What stands out at this site? A glutamate on a target helix, which in the starting design meets three binder residues at once: a leucine, a threonine and an arginine. The target is a carboxymuconolactone decarboxylase-like domain-containing protein, and the sequence shown may be one domain of it. The binder is a minibinder of 63 residues.

Target sequence: MPARLPGDGHALGCRRPREGGTPMAVSKNYKKGSEIRGKLMGKAYADKMSATVYDDPMMKKFGDYAREAVFGMLWARPGLDLKTKALICVVSDTAQARWPELAIHLRFARNTGWTENELSEALMHMCGYVGLPAVREAMLTAKEVFAEMKHEAKGKKK

Starting binder sequence: MSRFERGERELRKALYLTVDPDRLRRAANEFQREARRLGVDPADYGLSEEKVNNGIRILEEAR

A model of the two together, with the target as the first chain:
């Protein structure tokens, strides 16, 4: 079976080769994505998520893809700052009723500079566009995240 | 809902929500105790004791 011949898709023009020809395990986008992910999550949260949610082979391939493609390519785009991108995610999660994901992205929003009051006003604004039931759940989620992050700040004092 | 189901839900919530090792440990202890009482393997729920305890350790070391 000669199906093992290497493809030459890298040579056909529409796609740039990876920098340095490095294997998929550590690409330029993966390294950049890991850096941005750590900034958005904070180190302790990122390490816990890697060790608990993303540690088995099935979830690790999902997390590695997100690290490379989502953080390394989308979040890394220069035309919109991290703070604004975090708000887009908060709005999208609220509109789609993705409460666990909303909790993650509210952490991103706080870590990139949104205040609790600003985020509560953003959620209030959405009442006119996604309805009160969705916004109620989003605001209850926000209360939990805000409380947790206040707790974290106190626990870090030495 | 049963104590076991509540324990599972609270542990999953804590995994996504908190970096407080004490909160995560309390949720883990409750779920693990209920799983032992019922003869349920936490790994079947994606919440193996090893993985959860490792997460707690990471948070304790980051404190």
């Amino acid at each position: 079976m000669p199906a093992r011949l290497p493809g030459d898709g890298h040579a056909l023009g529409c796609r740039r080769p990876r920098e340095g020809g490095t294997p998929m395990a550590v690409s330029k986008n993966y390294k950049k994505g890991s850096e941005i992910r750590g900034k958005l999550m904070g180190k302790a949260y990122a390490d816990k998520m890697s060790a608990t949610v993303y540690d088995d082979p099935m979830m690790k391939k999902f997390g590695d893809y997100a690290r490379e493609a989502v953080f390394g390519m989308l979040w890394a785009r220069p035309g919109l700052d991290l703070k604004t991108k975090a708000l887009i995610c908060v709005v999208s999660d609220t509109a789609q009723a993705r409460w666990p994901e909303l909790a993650i992205h509210l952490r991103f929003a706080r870590n990139t500079g949104w205040t609790e009051n600003e985020l509560s006003e953003a959620l209030m604004h959405m009442c006119g566009y996604v309805g009160l039931p969705a916004v109620r759940e989003a605001m209850l989620t926000a209360k939990e995240v805000f409380a947790e992050m206040k707790h974290e700040a106190k626990g870090k004092k030495k | 809902m049963s104590r076991f189901e509540r324990g599972e839900r609270e542990l999953r919530k804590a995994l996504y929500l908190t970096v407080d090792p004490d909160r995560l440990r309390r949720a883990a202890n409750e779920f693990q105790r209920e799983a032992r009482r019922l003869g349920v393997d936490p790994a079947d729920y994606g919440l193996s004791e090893e993985k959860v305890n490792n997460g707690i350790r990471i948070l304790e070391e980051a404190r």

Which residues are these? The glutamate is Glu148 of the target, and the binder residues are Leu17, Thr18 and Arg23. Nearby, binder Lys13 forms a salt bridge with target Glu144, and Leu15 and Tyr16 on helix 1 lie against Thr52, Met49, Val53 and Ile104. On helix 3 of the binder, Lys51 pairs with target Asp55, while Ile58 and Leu59 cover Asp47, Ala44 and Lys48. So the site mixes acidic side chains with small nonpolar patches.

How firm is all this? Structures and outcomes alike are computed estimates, not measurements, and only experiments could confirm them.

## G7A

Is predicted binding to the target worse or better with G7A, a substitution on helix 1 of the binder? Neither; it is about the same, and the parent sequence stays as it was. Gly7 has no steady contact with the target, and Ala7 has none either. A small side chain added away from the interface would be expected to matter little.

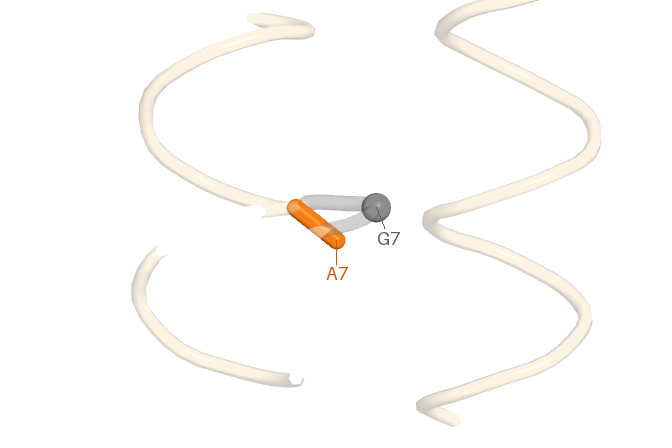
G7A, with the old side chain in gray and the new one in orange; no target residue (blue in these views) is close enough to be drawn. Each close-up shows one of several predicted models, with close polar atoms joined by dashes; some don't hold up in repeat predictions, and the text doesn't count them.

## L17K with R63N

What do L17K, on helix 1, and R63N, at the binder's last residue, do together to the modelled strength of the complex? They weaken it severely, and the parent sequence is kept. Leu17 packs on target Glu144, Val145 and Glu148, and its backbone hydrogen bonds to Arg107; Arg63 has no steady contact. The mutant gives no reliable placement on the target, so its new contacts can't be read. Swapping a nonpolar side chain for a charged one may contribute, but the two substitutions are not separated here.

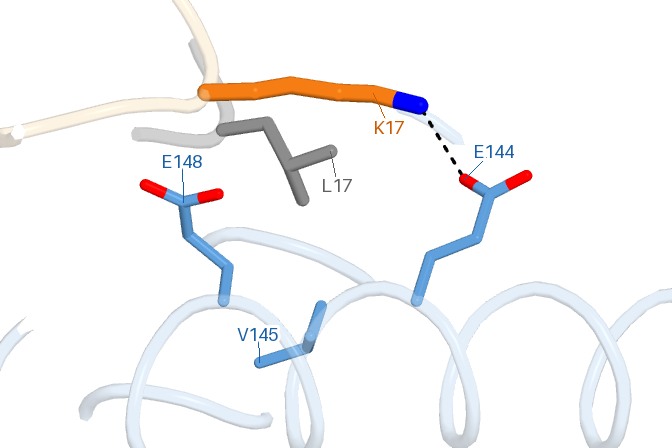
L17K, shown with target residues Glu144, Val145 and Glu148.

## R23L

Say what R23L, on helix 2 of the binder, does to the interaction with the target. It is predicted to loosen it greatly, so Arg23 stays. In the parent sequence, Arg23 forms a salt bridge with target Glu148. Leucine carries no charge to answer that glutamate, which probably explains much of the loss, although the mutant yields no dependable pose to check.

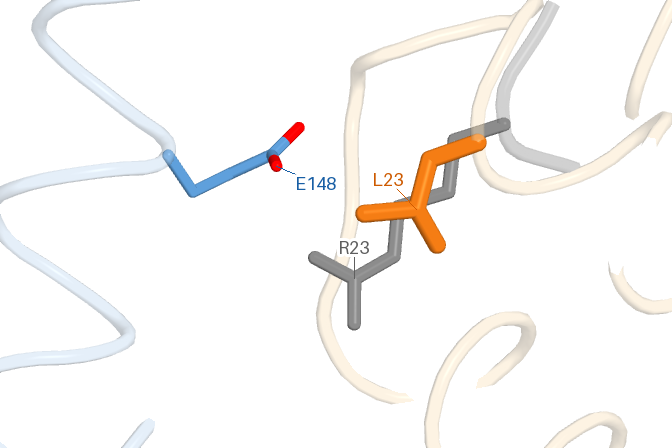
R23L, shown with target residue Glu148.

## L59W

Is predicted binding worse or better with L59W, on helix 3 of the binder? Far worse, and the substitution is dropped. Leu59 packs on target Ala44 and Lys48. With Trp59 the model finds no trustworthy arrangement of the two proteins. The likely problem is size: tryptophan is much bulkier than leucine.

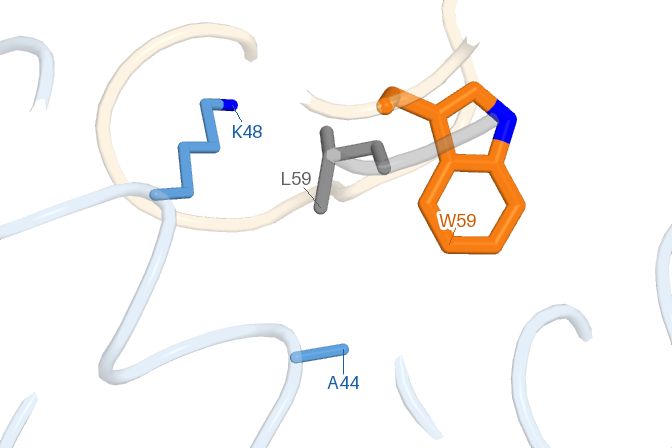
L59W, shown with target residues Ala44 and Lys48.

## L17M

What does L17M do to the modelled strength of the complex? Nothing notable; the parent sequence keeps its leucine. Met17 holds every contact Leu17 had: the backbone hydrogen bond to target Arg107 and the packing on Glu144, Val145 and Glu148. Binder Arg23 also gains a salt bridge with Glu144, with no clear benefit in the prediction. Both side chains are flexible and nonpolar, which plausibly makes them interchangeable here.

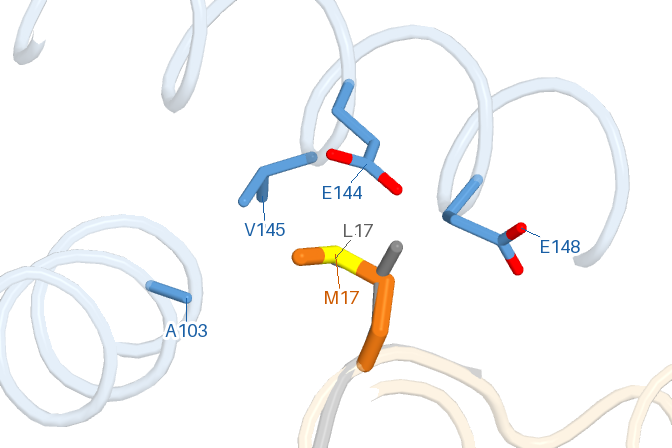
L17M, shown with target residues Ala103, Glu144, Val145 and Glu148.

## V19K

Say what V19K, in the loop after helix 1, does to the interaction with the target. It loosens it, by the prediction, and Val19 remains. Val19 packs on target Tyr45 and Glu152. Lys19 keeps both, adds Ala44 and gains a backbone hydrogen bond to Glu152; binder Ile58 and Ala62 also pick up packing, on Lys48 and Ala44. More contacts, yet a poorer result: the likeliest reason is that Lys19 sits close to Arg107, where two positive charges repel.

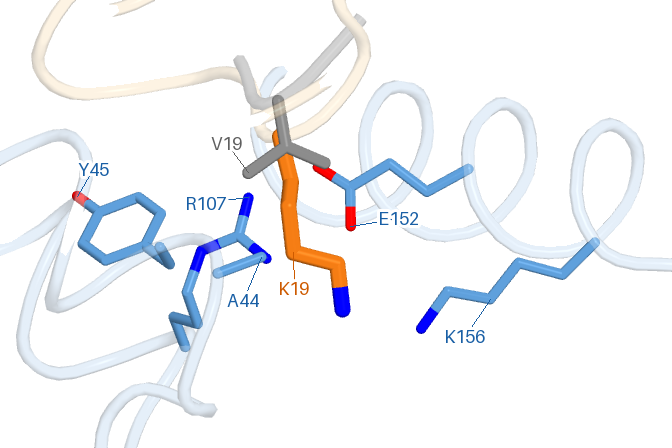
V19K, shown with target residues Ala44, Tyr45, Arg107, Glu152 and Lys156.

## L17Y with A62M

Is predicted binding worse or better with L17Y and A62M, on helices 1 and 3? Far worse, and neither substitution is kept. Leu17 has its packing on target Glu144, Val145 and Glu148, while Ala62 makes only slight contact with Ala44. The mutant has no reliable pose, so its contacts say nothing. Both new side chains are larger than the old ones, which may be the trouble, but this pair alone can't show which matters more.

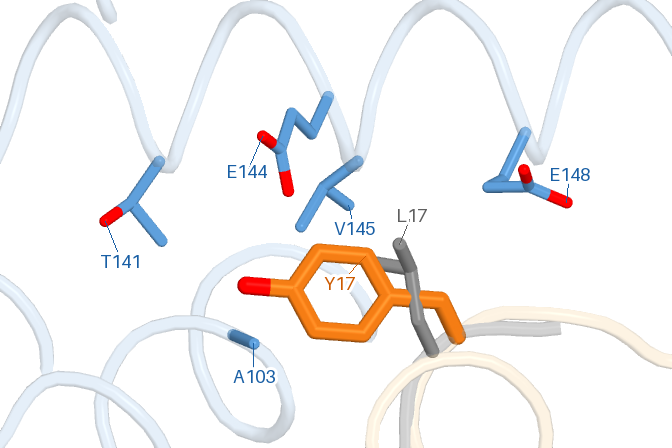
L17Y, shown with target residues Ala103, Thr141, Glu144, Val145 and Glu148.

## T18F

What does T18F, in the loop after helix 1, do to the modelled strength of the complex? It weakens it severely, so Thr18 stays. Thr18 hydrogen bonds to target Glu148 and packs on it, and its backbone hydrogen bonds to Lys48. The Phe18 mutant settles into no convincing pose. Phenylalanine is large and its side chain cannot hydrogen bond, so it is probably a poor partner for a glutamate.

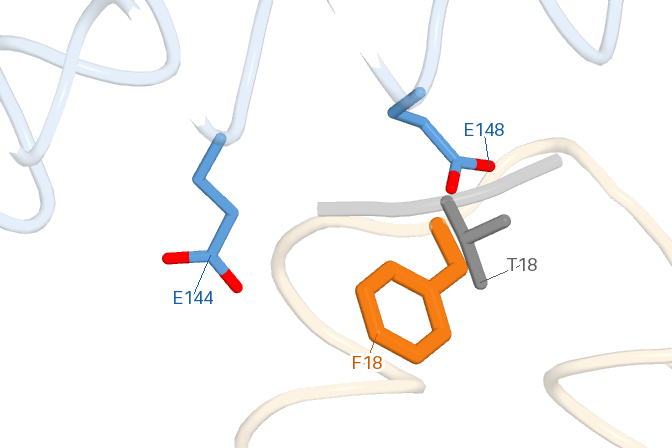
T18F, shown with target residues Glu144 and Glu148.

## L17F

Say what L17F does to the interaction with the target. It loosens it, according to the model, and the parent sequence is unchanged. Phe17 keeps the backbone hydrogen bond to target Arg107 but gives up the packing on Glu144, Val145 and Glu148 for packing on Ala103. Small gains elsewhere, a backbone hydrogen bond from Val19 to Glu152 and packing of Ala62 on Ala44, do not make up for it. The bulky aromatic ring seems to suit this spot less well than leucine.

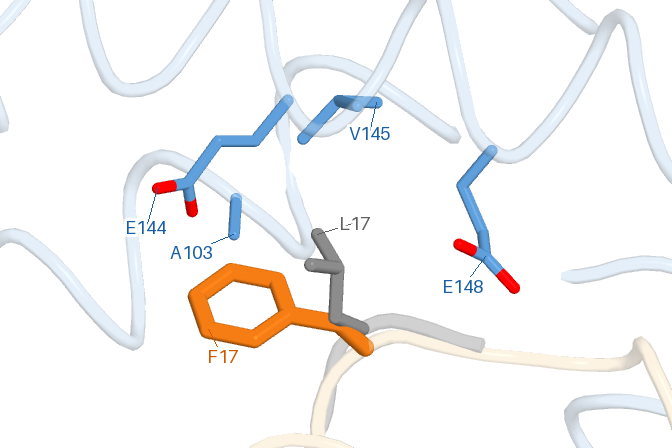
L17F, shown with target residues Ala103, Glu144, Val145 and Glu148.

## L17Y

Is predicted binding worse or better with L17Y alone? Worse, and Leu17 remains. Tyr17 behaves like Phe17: it holds the backbone hydrogen bond to target Arg107 but packs on Ala103 instead of Glu144, Val145 and Glu148. Again an aromatic ring appears to be the wrong shape for this place. The drop is smaller than when L17Y came with A62M, which hints that Met62 does harm of its own.

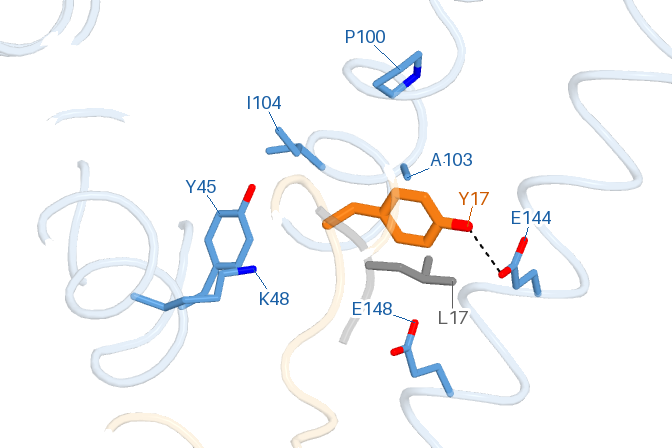
L17Y, shown with target residues Tyr45, Lys48, Pro100, Ala103, Ile104, Glu144 and Glu148.

## K51Y

What does K51Y, on helix 3 of the binder, do to the modelled strength of the complex? It weakens it severely, and the lysine is kept. Lys51 forms a salt bridge with target Asp55, packs on Thr52 and hydrogen bonds to the backbone of Thr52. The mutant has no dependable pose. Tyrosine lacks the positive charge that answers the aspartate, a probable cause of the loss.

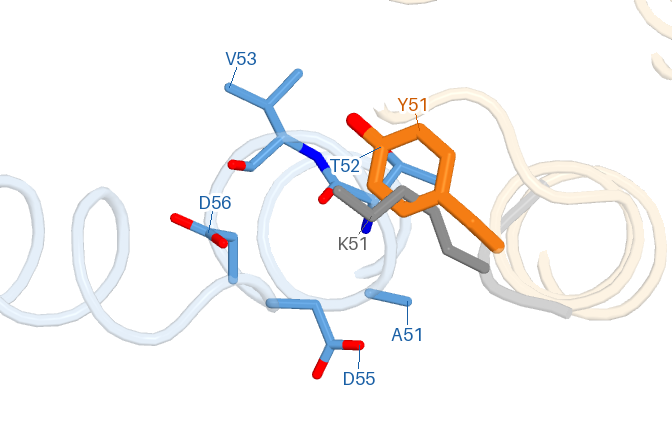
K51Y, shown with target residues Ala51, Thr52, Val53, Asp55 and Asp56.

## K51L

Say what K51L does to the interaction with the target. It is predicted to loosen it greatly, and the parent sequence still holds Lys51. Leucine is uncharged and cannot form the salt bridge with target Asp55. As with Tyr51, no reliable pose emerges. Two quite different uncharged side chains fare badly, which fits the idea that the charge matters here.

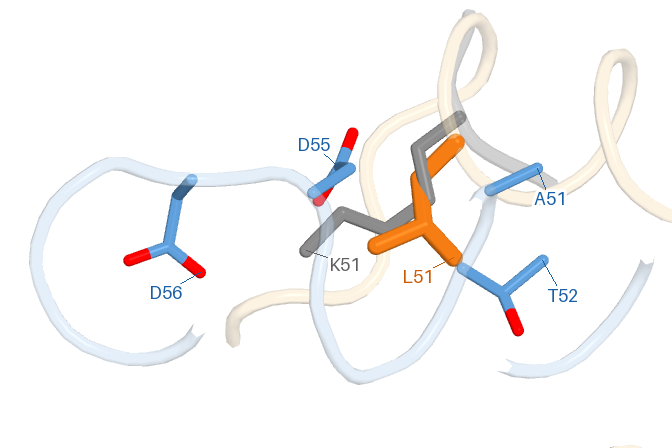
K51L, with the mutant laid onto the earlier design's pose, shown with target residues Ala51, Thr52, Asp55 and Asp56.

## V19T with G46S

Is predicted binding worse or better with V19T, in the loop after helix 1, and G46S, in the loop before helix 3? Better, and both substitutions enter the parent sequence. Thr19 keeps the packing on target Tyr45 and Glu152 and adds a hydrogen bond to Glu152 and a backbone hydrogen bond to Glu148. Residue 46 has no steady contact before or after. Lys51, meanwhile, loses its contacts with Thr52 and Asp55. Threonine's polarity plausibly helps beside the glutamates, but Ser46 came with it, so the credit can't be assigned.

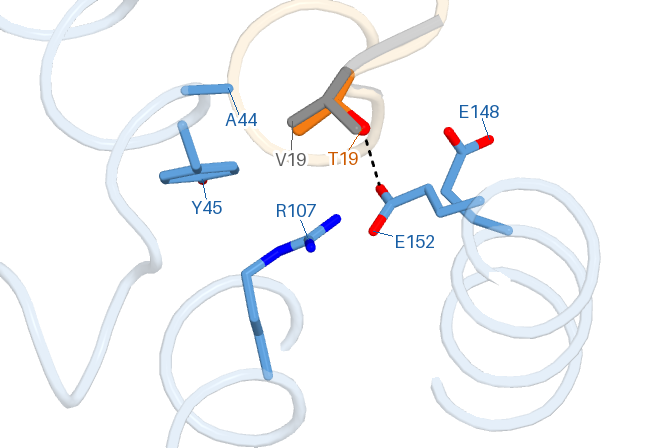
V19T, shown with target residues Ala44, Tyr45, Arg107, Glu148 and Glu152.

## L17F with Thr19 and Ser46 in place

What does L17F do to the modelled strength of the complex in the new parent sequence? It weakens it severely, so Leu17 stays. Phe17 packs on target Ala103 and Val145, losing Glu144 and Glu148, though the backbone hydrogen bond to Arg107 survives. Thr19 loses its backbone hydrogen bond to Glu148, Lys51 loses a salt bridge with Asp56, and binder Asp20 now lies near Glu148, negative beside negative. The aromatic ring again appears ill suited to position 17.

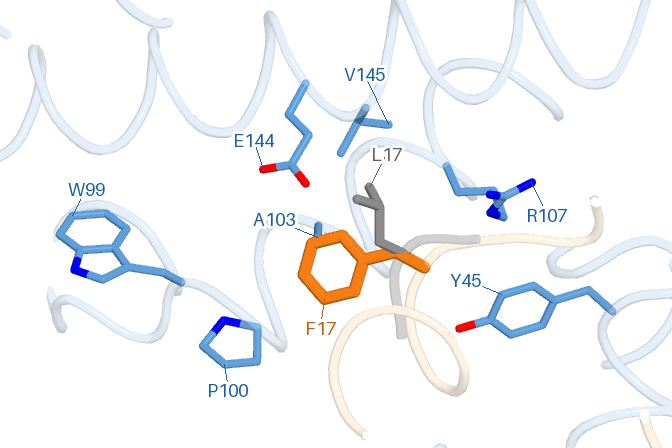
L17F, shown with target residues Tyr45, Trp99, Pro100, Ala103, Arg107, Glu144 and Val145.

## Y16K with S46G

Say what Y16K, on helix 1, and S46G, which restores the original glycine, do to the interaction with the target. Together they are predicted to loosen it greatly, and neither is kept. Tyr16 packs on target Met49, Pro100 and Ile104; Lys16 loses all of that and retains only the backbone hydrogen bond to Tyr45. A charged side chain is probably a poor match for those nonpolar neighbors, though the reversal at 46 may share the blame.

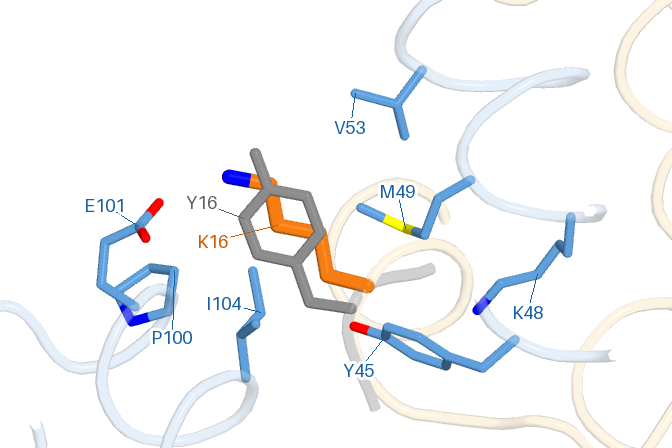
Y16K, shown with target residues Tyr45, Lys48, Met49, Val53, Pro100, Glu101 and Ile104.

## Y16N

Is predicted binding worse or better with Y16N on its own? Better, and Asn16 joins the parent sequence. It keeps the backbone hydrogen bond to target Tyr45 and the packing on Ile104. It gives up Met49 and the packing on Pro100, but its side chain now hydrogen bonds to the backbone of Pro100. A small, polar, uncharged side chain may thus suit this spot, where lysine kept no side-chain contact at all.

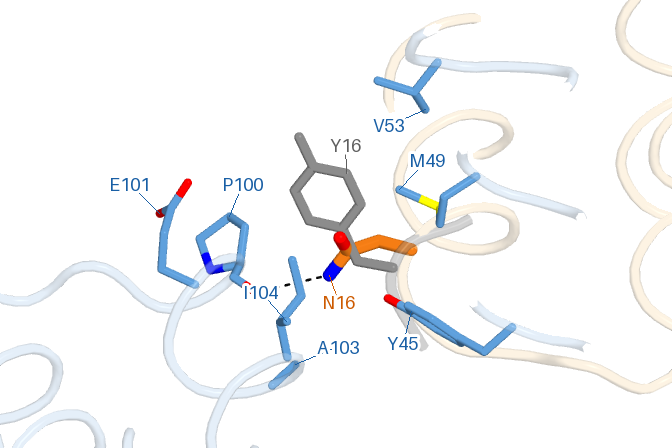
Y16N, shown with target residues Tyr45, Met49, Val53, Pro100, Glu101, Ala103 and Ile104.

## Q32F

What does Q32F, on helix 2 of the binder, do to the modelled strength of the complex? It strengthens it, and Phe32 is carried forward. Neither Gln32 nor Phe32 has a steady contact with the target. Elsewhere, Lys51 packs on Thr52 and regains its salt bridge with Asp56, while binder Leu47 loses its packing on Thr52. How a residue outside the interface brings this about is not explained by the contacts.

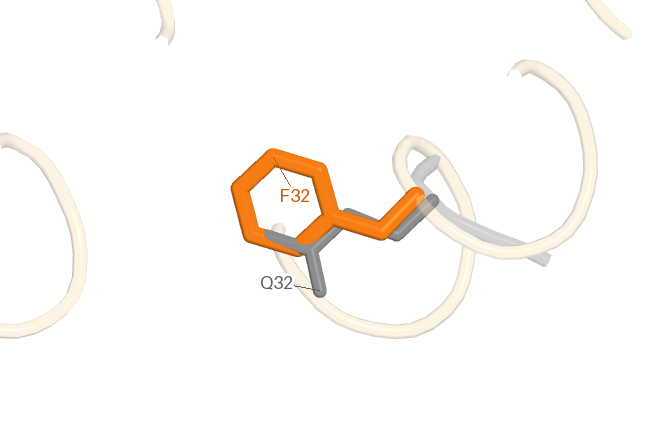
Q32F; no target residue is close enough to be drawn.

## The best design

Which sequence comes out on top? The one carrying V19T, G46S, Y16N and Q32F, predicted to bind far better than the starting design.

Best binder sequence: MSRFERGERELRKALNLTTDPDRLRRAANEFFREARRLGVDPADYSLSEEKVNNGIRILEEAR

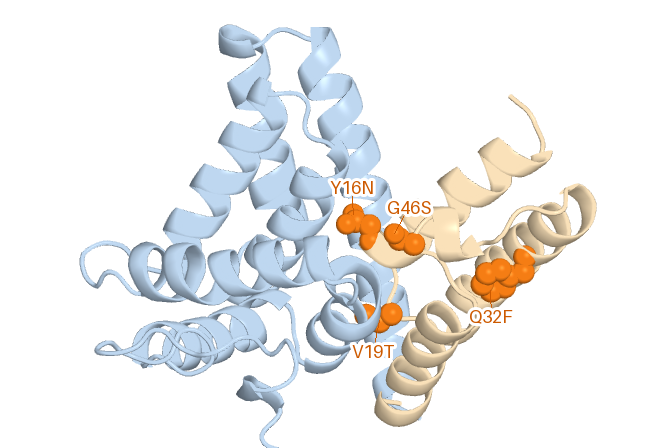
The whole final complex, target in pale blue and binder in pale orange, with the side chains that differ from the start as orange spheres.

## What this target wants from a binder

Where do the predictions place the interface? Mostly on helix 1 of the binder and the loop after it, with support from Arg23 and helix 3.

What does each position need? At 17, a flexible nonpolar side chain: leucine and methionine do equally well, while aromatic rings do worse. At 23 and 51, the predictions favor a positive charge facing the target's acidic residues, although the exact partners of Lys51 shift between models. At 18, threonine is favored over phenylalanine. At 19, threonine looks best, with the caveat that it arrived with Ser46. At 16, asparagine is favored over tyrosine. At 59, leucine is favored over tryptophan.

What should be avoided? A positive charge at 19, near target Arg107, and probably lysine at 16 and 17, though both were tried only alongside another substitution. Methionine at 62 is also doubtful.

And what remains open? Lys13, Leu15, Asp20 and Ile58 touch the target but were never varied, so their importance is untested. Phe32 is a reminder that a position without target contacts can still change the prediction.